# Nanobody replacements against an IPExxxVDY family protein

Target, an IPExxxVDY family protein from Flavobacteriaceae (possibly a single domain of it): MQIHSLTLDDFSSSNYSLIGIHSTVEDYRLAYFLNLHLQLNLKRSKLDIDLKRKGIDAFFSLYEFTHNTTENSWYLISNYHKNKVVGNNLSLFSESQTVTYLLPERKKVDYFLKLEGDFNSVIINQTIEKINKISQVITSYSIDTNKLKSKESLIF

Starting binder, a nanobody (VHH) of 121 residues: EVQLVESGGGLVQAGGSLRLSCAASGFTLSLYLMDWYRQAPGKQRVVVASITTRGNAFYSNSVKGRFTISRDNAKNTVYLQMNSLKPEDTAVYYCAARPRGTALGSEGQYWGQGTQVTVSS

In silico complex, binder last:
């Protein structure tokens, strides 16, 4: 018996905003630059985002910060998890990696910044502009969550 | 031992309302995300509502505006208020629990036994 949703853009996404970030730096370095440029205090969560489906365990790093007075929450989420797959061939140097994406429909996005709370479009646009000024960020932009097919993965 | 027990299902006419309850035991509800799934005859089980540990609620488009998920951590209970019911809502409804950090749709979550909801025209 399947225990998860089969298909869907069936799910509402009205409770958060999502920013895609293209950057090759490590998660802890990106969190540092985001804290500096956005005046946040993102800290590594004790628990990664855990996605277990069809025998594949994938973990996606999570940094989080909740503003005490507004209760607005910020989440920095990695989009990929590298799994090692050891082939059964005779090559002694053959070690391949498979990549599991949190949102497979957005494979080119390295990180997501998820914003829950009272964020209007002005604040979102200002946030994107500040992120784009980080020299280690290639680009960032708003993602329309209503068009995502894997949006249930962002409910953790 | 972790247990989830659904109740509140039954037969109702179209346009009517039902309130489902999911009583949890064996764990502290405030540490878990809670979901309602449904399974219509001959169809796969699908999620209809989810509520995070912080109380943020998410709904499938088919039920948004008609269903409300809520949690009462003091009573270790999750609710699904179902208004404006339609024959298409006829299904077995299941409560599910997953620890914080577990993405919706992951395997290995805890399940209740289900409660039947039947909406007649």
């Amino acid at each position: 018996m399947q225990i998860h949703s089969l298909t869907l853009d069936d799910f509402s996404s009205s409770n958060y905003s999502l920013i895609g970030i293209h950057s090759t730096v490590e998660d802890y370095r990106l969190a540092y630059f985001l804290n500096l440029h956005l005046q946040l205090n993102l800290k590594r969560s004790k628990l990664d985002i855990d996605l277990k489906r069809k025998g594949i365990d994938a973990f996606f790093s999570l940094y989080e910060f909740t503003h005490n007075t507004t209760e607005n929450s910020w989440y920095l989420i990695s989009n990929y998890h590298k799994n090692k797959v050891v082939g059964n061939n005779l090559s002694l140097f053959s070690e391949s990696q498979t990549v599991t994406y949190l949102l497979p429909e957005r494979k080119k996005v390295d990180y997501f910044l998820k914003l829950e709370g009272d964020f209007n479009s002005v604040i979102i646009n200002q946030t994107i502009e500040k992120i784009n000024k980080i020299s280690q960020v290639i680009t960032s932009y708003s993602i329309d969550t209503n068009k995502l097919k894997s949006k249930e993965s962002l409910i953790f | 031992e972790v247990q989830l027990v659904e109740s509140g299902g039954g037969l109702v006419q179209a346009g009517g309302s039902l309130r489902l309850s999911c009583a949890a035991s064996g764990f502290t509800l405030s540490l878990y995300l809670m979901d309602w799934y449904r399974q219509a005859p001959g169809k796969q089980r699908v999620v209809v509502a989810s509520i995070t540990t912080r109380g943020n609620a998410f709904y499938s488009n088919s039920v948004k505006g008609r269903f409300t998920i809520s949690r009462d951590n003091a009573k270790n209970t999750v609710y699904l208020q179902m208004n404006s019911l339609k024959p298409e809502d006829t299904a077995v409804y299941y409560c599910a629990a997953r620890p914080r950090g577990t993405a919706l749709g992951s395997e290995g979550q805890y399940w209740g036994q289900g409660t039947q909801v039947t909406v007649s025209s």

The site brought together the target's N-terminal stretch, a strand around D50 to R53, and the end of the chain, E152 to F156. In the starting design, the binder's CDR3 formed backbone hydrogen bonds with the strand and the chain end. CDR2 set F58 against target F11, N15, Y16 and I155, while framework residues met the N-terminal stretch.

All structures and binding effects here were computed and would need experiments to confirm them. Numbering is sequential along each chain and follows no antibody scheme. Every replacement was made in the binder, on the working design (the best so far), and judged against it.

## 1. A57P+F58Y

With A57P+F58Y engineered into CDR2, the target was predicted to find the binder a tighter partner. Y58 kept the phenylalanine's packing against target F11, N15, Y16 and I155, and its hydroxyl added hydrogen bonds to target K114 and E116. P57 preserved the backbone hydrogen bond to target N15, and binder R54 came to rest against target T66.

Tyrosine plausibly suited a hydrophobic patch with a polar edge, and proline may have stiffened the loop, but their contributions were not separated. Both entered the working design.

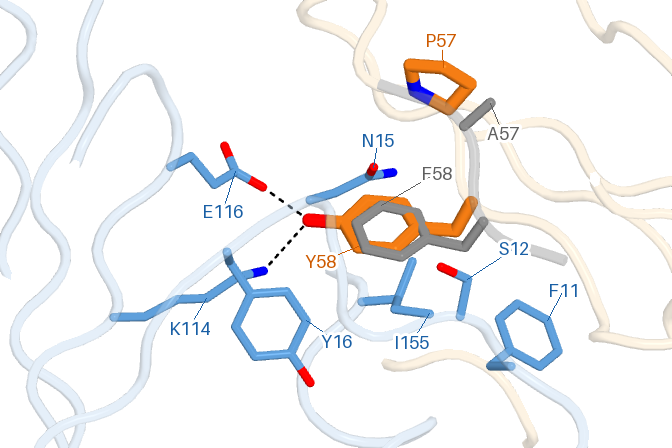
A57P+F58Y, with old side chains in gray, new ones in orange, and target residues including F11, N15, K114 and E116 in blue. Dashes in these pictures mark polar contacts in a single prediction; the text goes by what most predictions agree on, which may be fewer bonds.

## 2. R98G

The R98G variant, in CDR3, was one to drop: it was predicted to bind far worse. R98 had donated a hydrogen bond to the backbone of target I155, and with glycine the binder could not be placed reliably. Removing the side chain probably cost that anchor and made the loop more flexible.

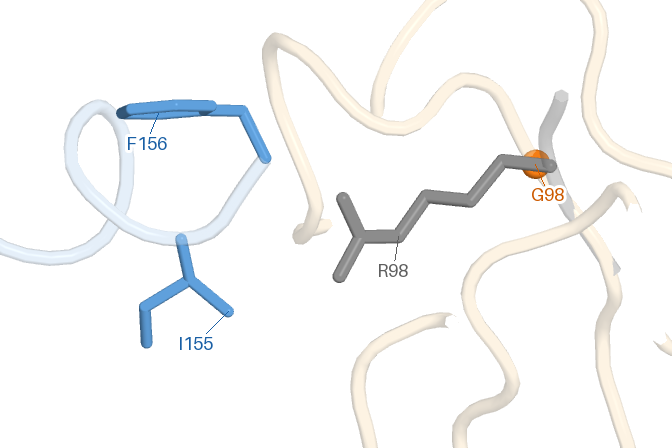
R98G laid onto the earlier design's pose, beside target I155 and F156.

## 3. L33Y

L33Y, in CDR1, appeared highly detrimental to predicted binding and was discarded. Leucine had lain against target F156, whereas the variant had no dependable binding geometry. A long, rigid tyrosine may have been too bulky beside the end of the target chain.

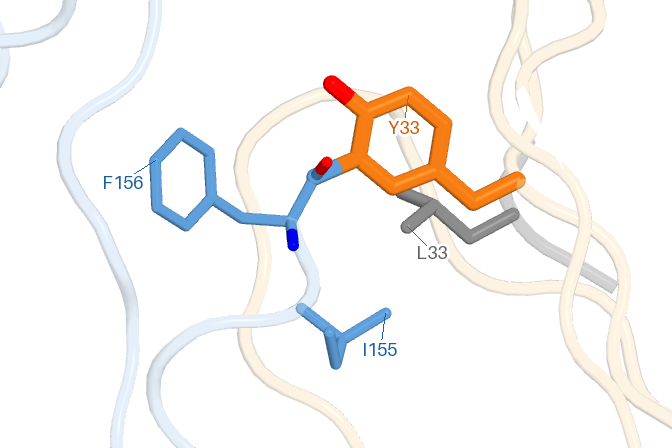
L33Y with target I155 and F156.

## 4. Y58K

Putting Y58K into CDR2 was predicted to give the target a far looser partner, so tyrosine stayed. No trustworthy model of the complex emerged. Lysine lacks the flat ring that had met target F11 and Y16, and its charge may have been unwelcome near target K114, even with E116 close by.

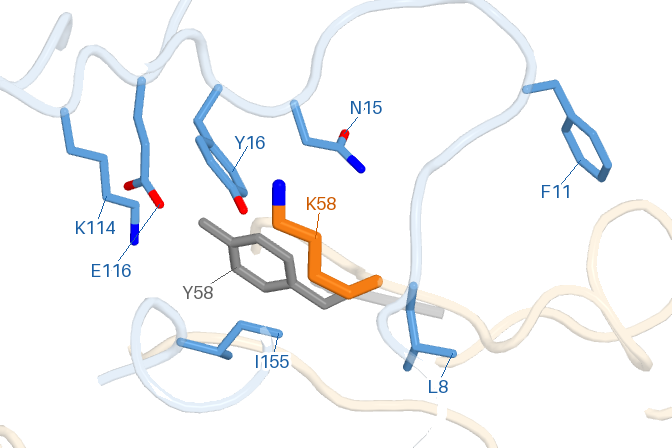
Y58K among target F11, N15, Y16, K114, E116 and I155.

## 5. L104Y

The L104Y variant, in CDR3, was dropped, with much worse computed binding. Tyrosine still lay against target E152 and I155, but the backbone hydrogen bonds that leucine had made to target R53 and I155 disappeared. Binder A103 also lost target S153, and binder S106 lost target K52.

A new contact between binder L33 and target I155 did not compensate. The larger ring seems to have disturbed the fit of a whole stretch of CDR3.

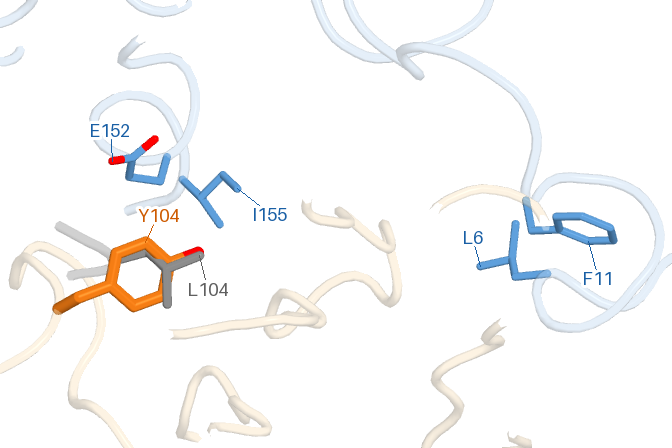
L104Y with target L6, F11, E152 and I155.

## 6. Y58R

Y58R appeared severely harmful to modelled binding and was not kept. As with lysine at this CDR2 position, the binder's placement was uncertain. Arginine has a planar, hydrogen-bonding tip, but a long cation was apparently no substitute for an aromatic ring that both covered target F11 and I155 and carried a hydroxyl to K114 and E116.

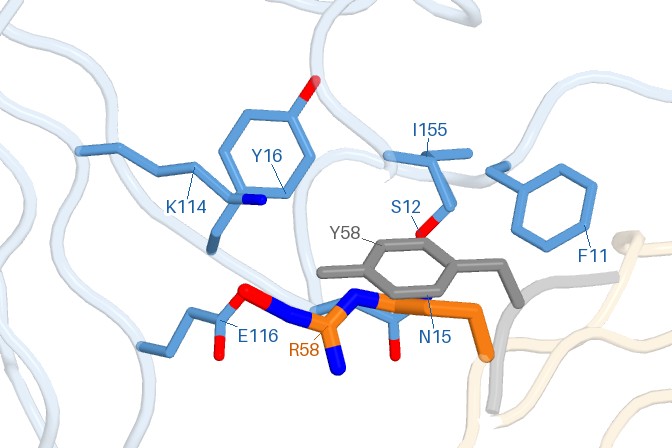
Y58R near target F11, Y16, K114, E116 and I155.

## 7. R54H

With R54H in CDR2, the target was expected to find an essentially unchanged partner, and the working design kept arginine. R54 had leaned on target T66, while histidine only grazed target Y75. The T66 contact therefore seemed to contribute little in this design.

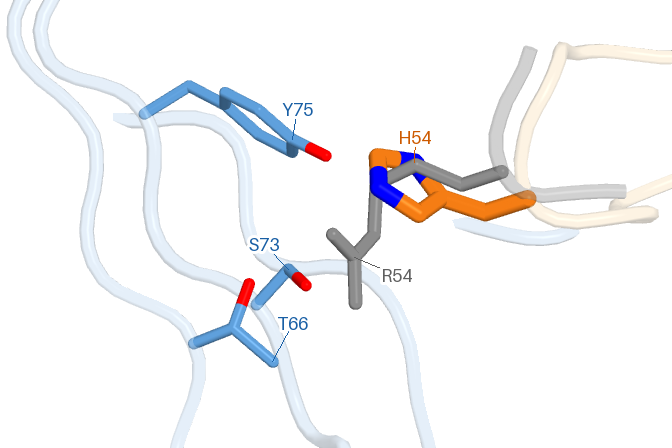
R54H beside target T66, S73 and Y75.

## 8. Y58N

The Y58N variant was set aside, as it was predicted to bind worse. Asparagine in this CDR2 position still touched target F11 and I155, but gave up the packing with N15 and Y16 and the hydrogen bonds to K114 and E116. Binder V46 gained a contact with target L8. Although an amide can form hydrogen bonds, this one was probably too short to reach the tyrosine's partners.

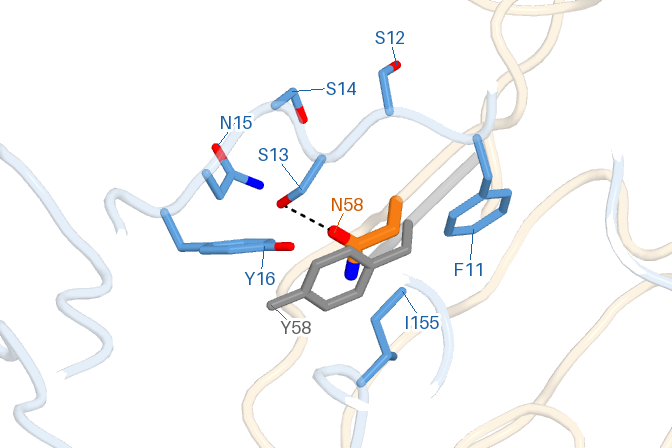
Y58N with target F11 through Y16 and I155.

## 9. G105E

G105E, in CDR3, appeared detrimental to computed binding and was not carried forward. The glycine's backbone hydrogen bond to target R53 gave way to packing against target E152, and binder V46 picked up target T7. Bringing two acidic side chains together may have been unfavorable, or the loop may have needed a backbone shape that glycine adopts more easily.

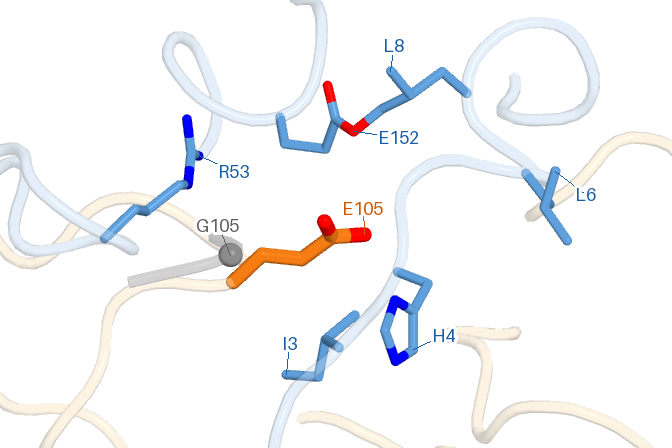
G105E near target L6, L8, R53 and E152.

## 10. L33F

Building L33F into CDR1 made the binder a much looser partner in the prediction, so leucine remained. The variant could not be positioned with confidence, leaving no evidence that its ring could replace leucine's contact with target F156. Together with L33Y, this suggested that the trouble was aromatic bulk, with or without a hydroxyl.

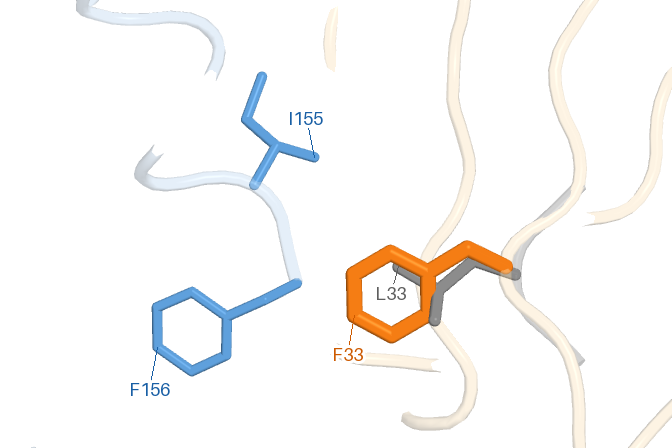
L33F laid onto the earlier design's pose, next to target I155 and F156.

## 11. E107D

The E107D variant, in CDR3, brought no real gain or loss in predicted binding, and glutamate was retained. Aspartate kept the backbone pairing with target K52, the packing against R53 and the hydrogen bond to the backbone of K54. Binder R54 added a hydrogen bond to target T66. The shorter acid apparently did the same job, perhaps because part of that job belonged to the main chain.

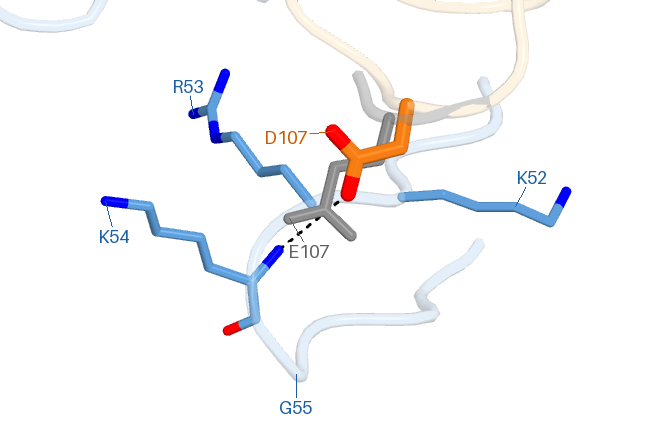
E107D alongside target K52, R53, K54 and G55.

## 12. S50Y

S50Y, in CDR2, appeared to weaken modelled binding and was rejected. Serine had scarcely reached target F11 and I155, and tyrosine packed against both. Binder S60 and S62 also gained contacts with target F11 and D10, respectively.

However, binder N56 lost its hydrogen bond to target E116, P57 lost its bond to target N15, and Y58 parted from target Y16. Filling the apparent gap probably displaced CDR2 from more useful contacts.

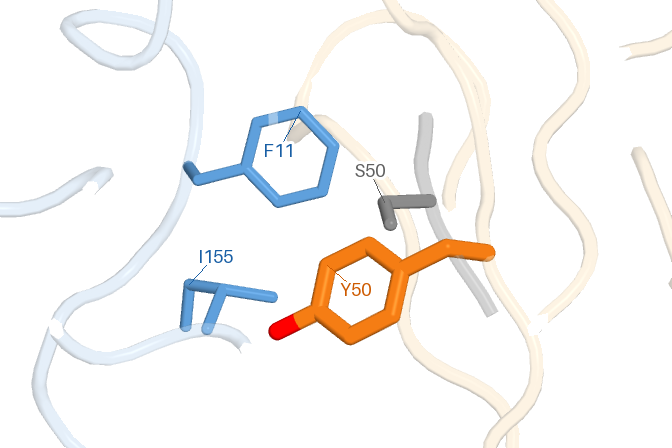
S50Y with target F11 and I155.

## 13. Y58L

With Y58L in CDR2, the target was predicted to find a far looser partner, and the replacement was dropped. Leucine touched target L8 and F11, retaining only F11 of the tyrosine's partners, and the binder shifted on the target. Binder L31 and Y32 now met target L47, and binder T52 met target F156.

Meanwhile, binder R54 left target T66, and P57 and R98 lost their hydrogen bonds to target N15 and I155, respectively. Hydrophobicity alone seemed insufficient at position 58.

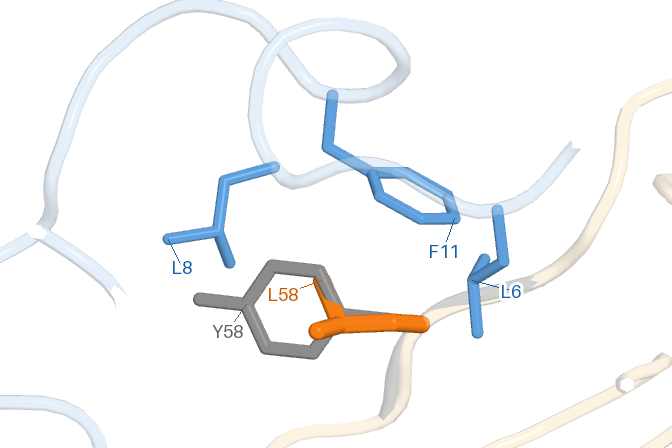
Y58L, with the old binder laid onto the new pose, near target L6, L8 and F11.

## 14. A103V

The A103V variant, in CDR3, was a keeper, predicted to bind the target better. Valine preserved alanine's backbone pairing with target D50 and its contact with S153, and also reached target L51. The extra methyl groups probably added hydrophobic contact without crowding the loop, and a beta-branched residue generally suits strand-like pairing. A103V joined A57P+F58Y in the working design.

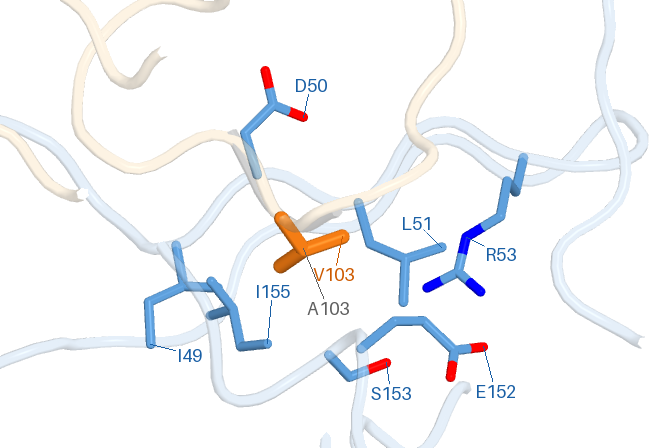
A103V among target residues including D50, L51 and S153.

## 15. L33N

L33N, in CDR1, appeared beneficial to predicted binding and was carried forward. Where leucine had packed against target F156, asparagine formed a hydrogen bond to that residue's backbone. Binder R54 also left target T66, gaining a salt bridge with target E64, packing against Y75 and its own hydrogen bond to the F156 backbone.

A compact polar residue seemed to suit this spot better than leucine, and much better than either aromatic. Some of the benefit may have come through the rearranged R54.

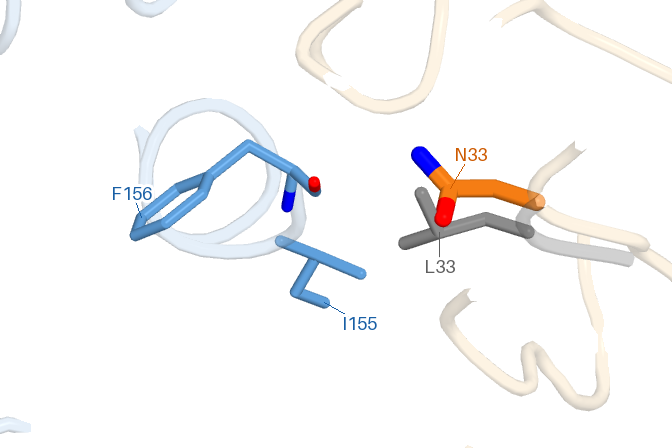
L33N beside target I155 and F156.

## The resulting design

The best design carried L33N+A57P+F58Y+A103V and was predicted to bind far better than the starting nanobody, with a confidently modelled interface.

Final sequence: EVQLVESGGGLVQAGGSLRLSCAASGFTLSLYNMDWYRQAPGKQRVVVASITTRGNPYYSNSVKGRFTISRDNAKNTVYLQMNSLKPEDTAVYYCAARPRGTVLGSEGQYWGQGTQVTVSS

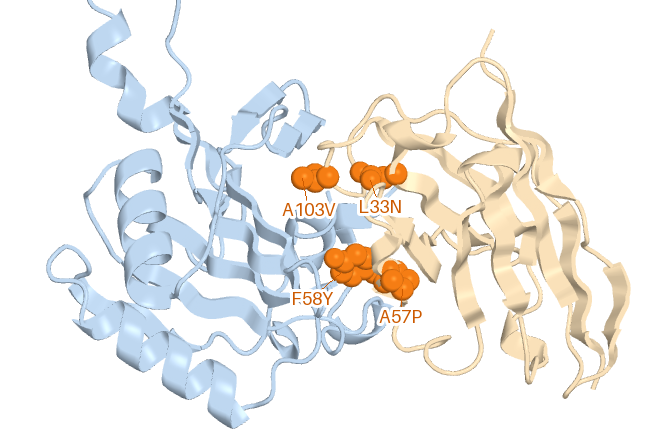
The whole final complex, with the target in pale blue, the binder in pale orange and the side chains that differ from the start as orange spheres.

## What the predictions favored

In CDR2, the predictions favored tyrosine at binder position 58, with its ring against target F11, N15, Y16 and I155 and its hydroxyl reaching K114 and E116. Its advantage over phenylalanine was seen only together with P57. In CDR1, they favored a small polar asparagine at 33, which joined binder R54 in bonding to the backbone of target F156.

CDR3 held the target largely through backbone hydrogen bonds, and the preferred residues were those that preserved them: arginine at 98, valine at 103, leucine at 104 and glycine at 105. Either acid served at 107. Histidine was tolerated at CDR2 position 54, but was tried only before R54 acquired its new partners.

The predictions argued against aromatic rings at 33, tyrosine at 50 or 104, glycine at 98, glutamate at 105, and basic or smaller nonaromatic residues at 58. Overall, they favored modest changes that added a hydrogen bond or a little packing while leaving the existing backbone hydrogen bonds in place.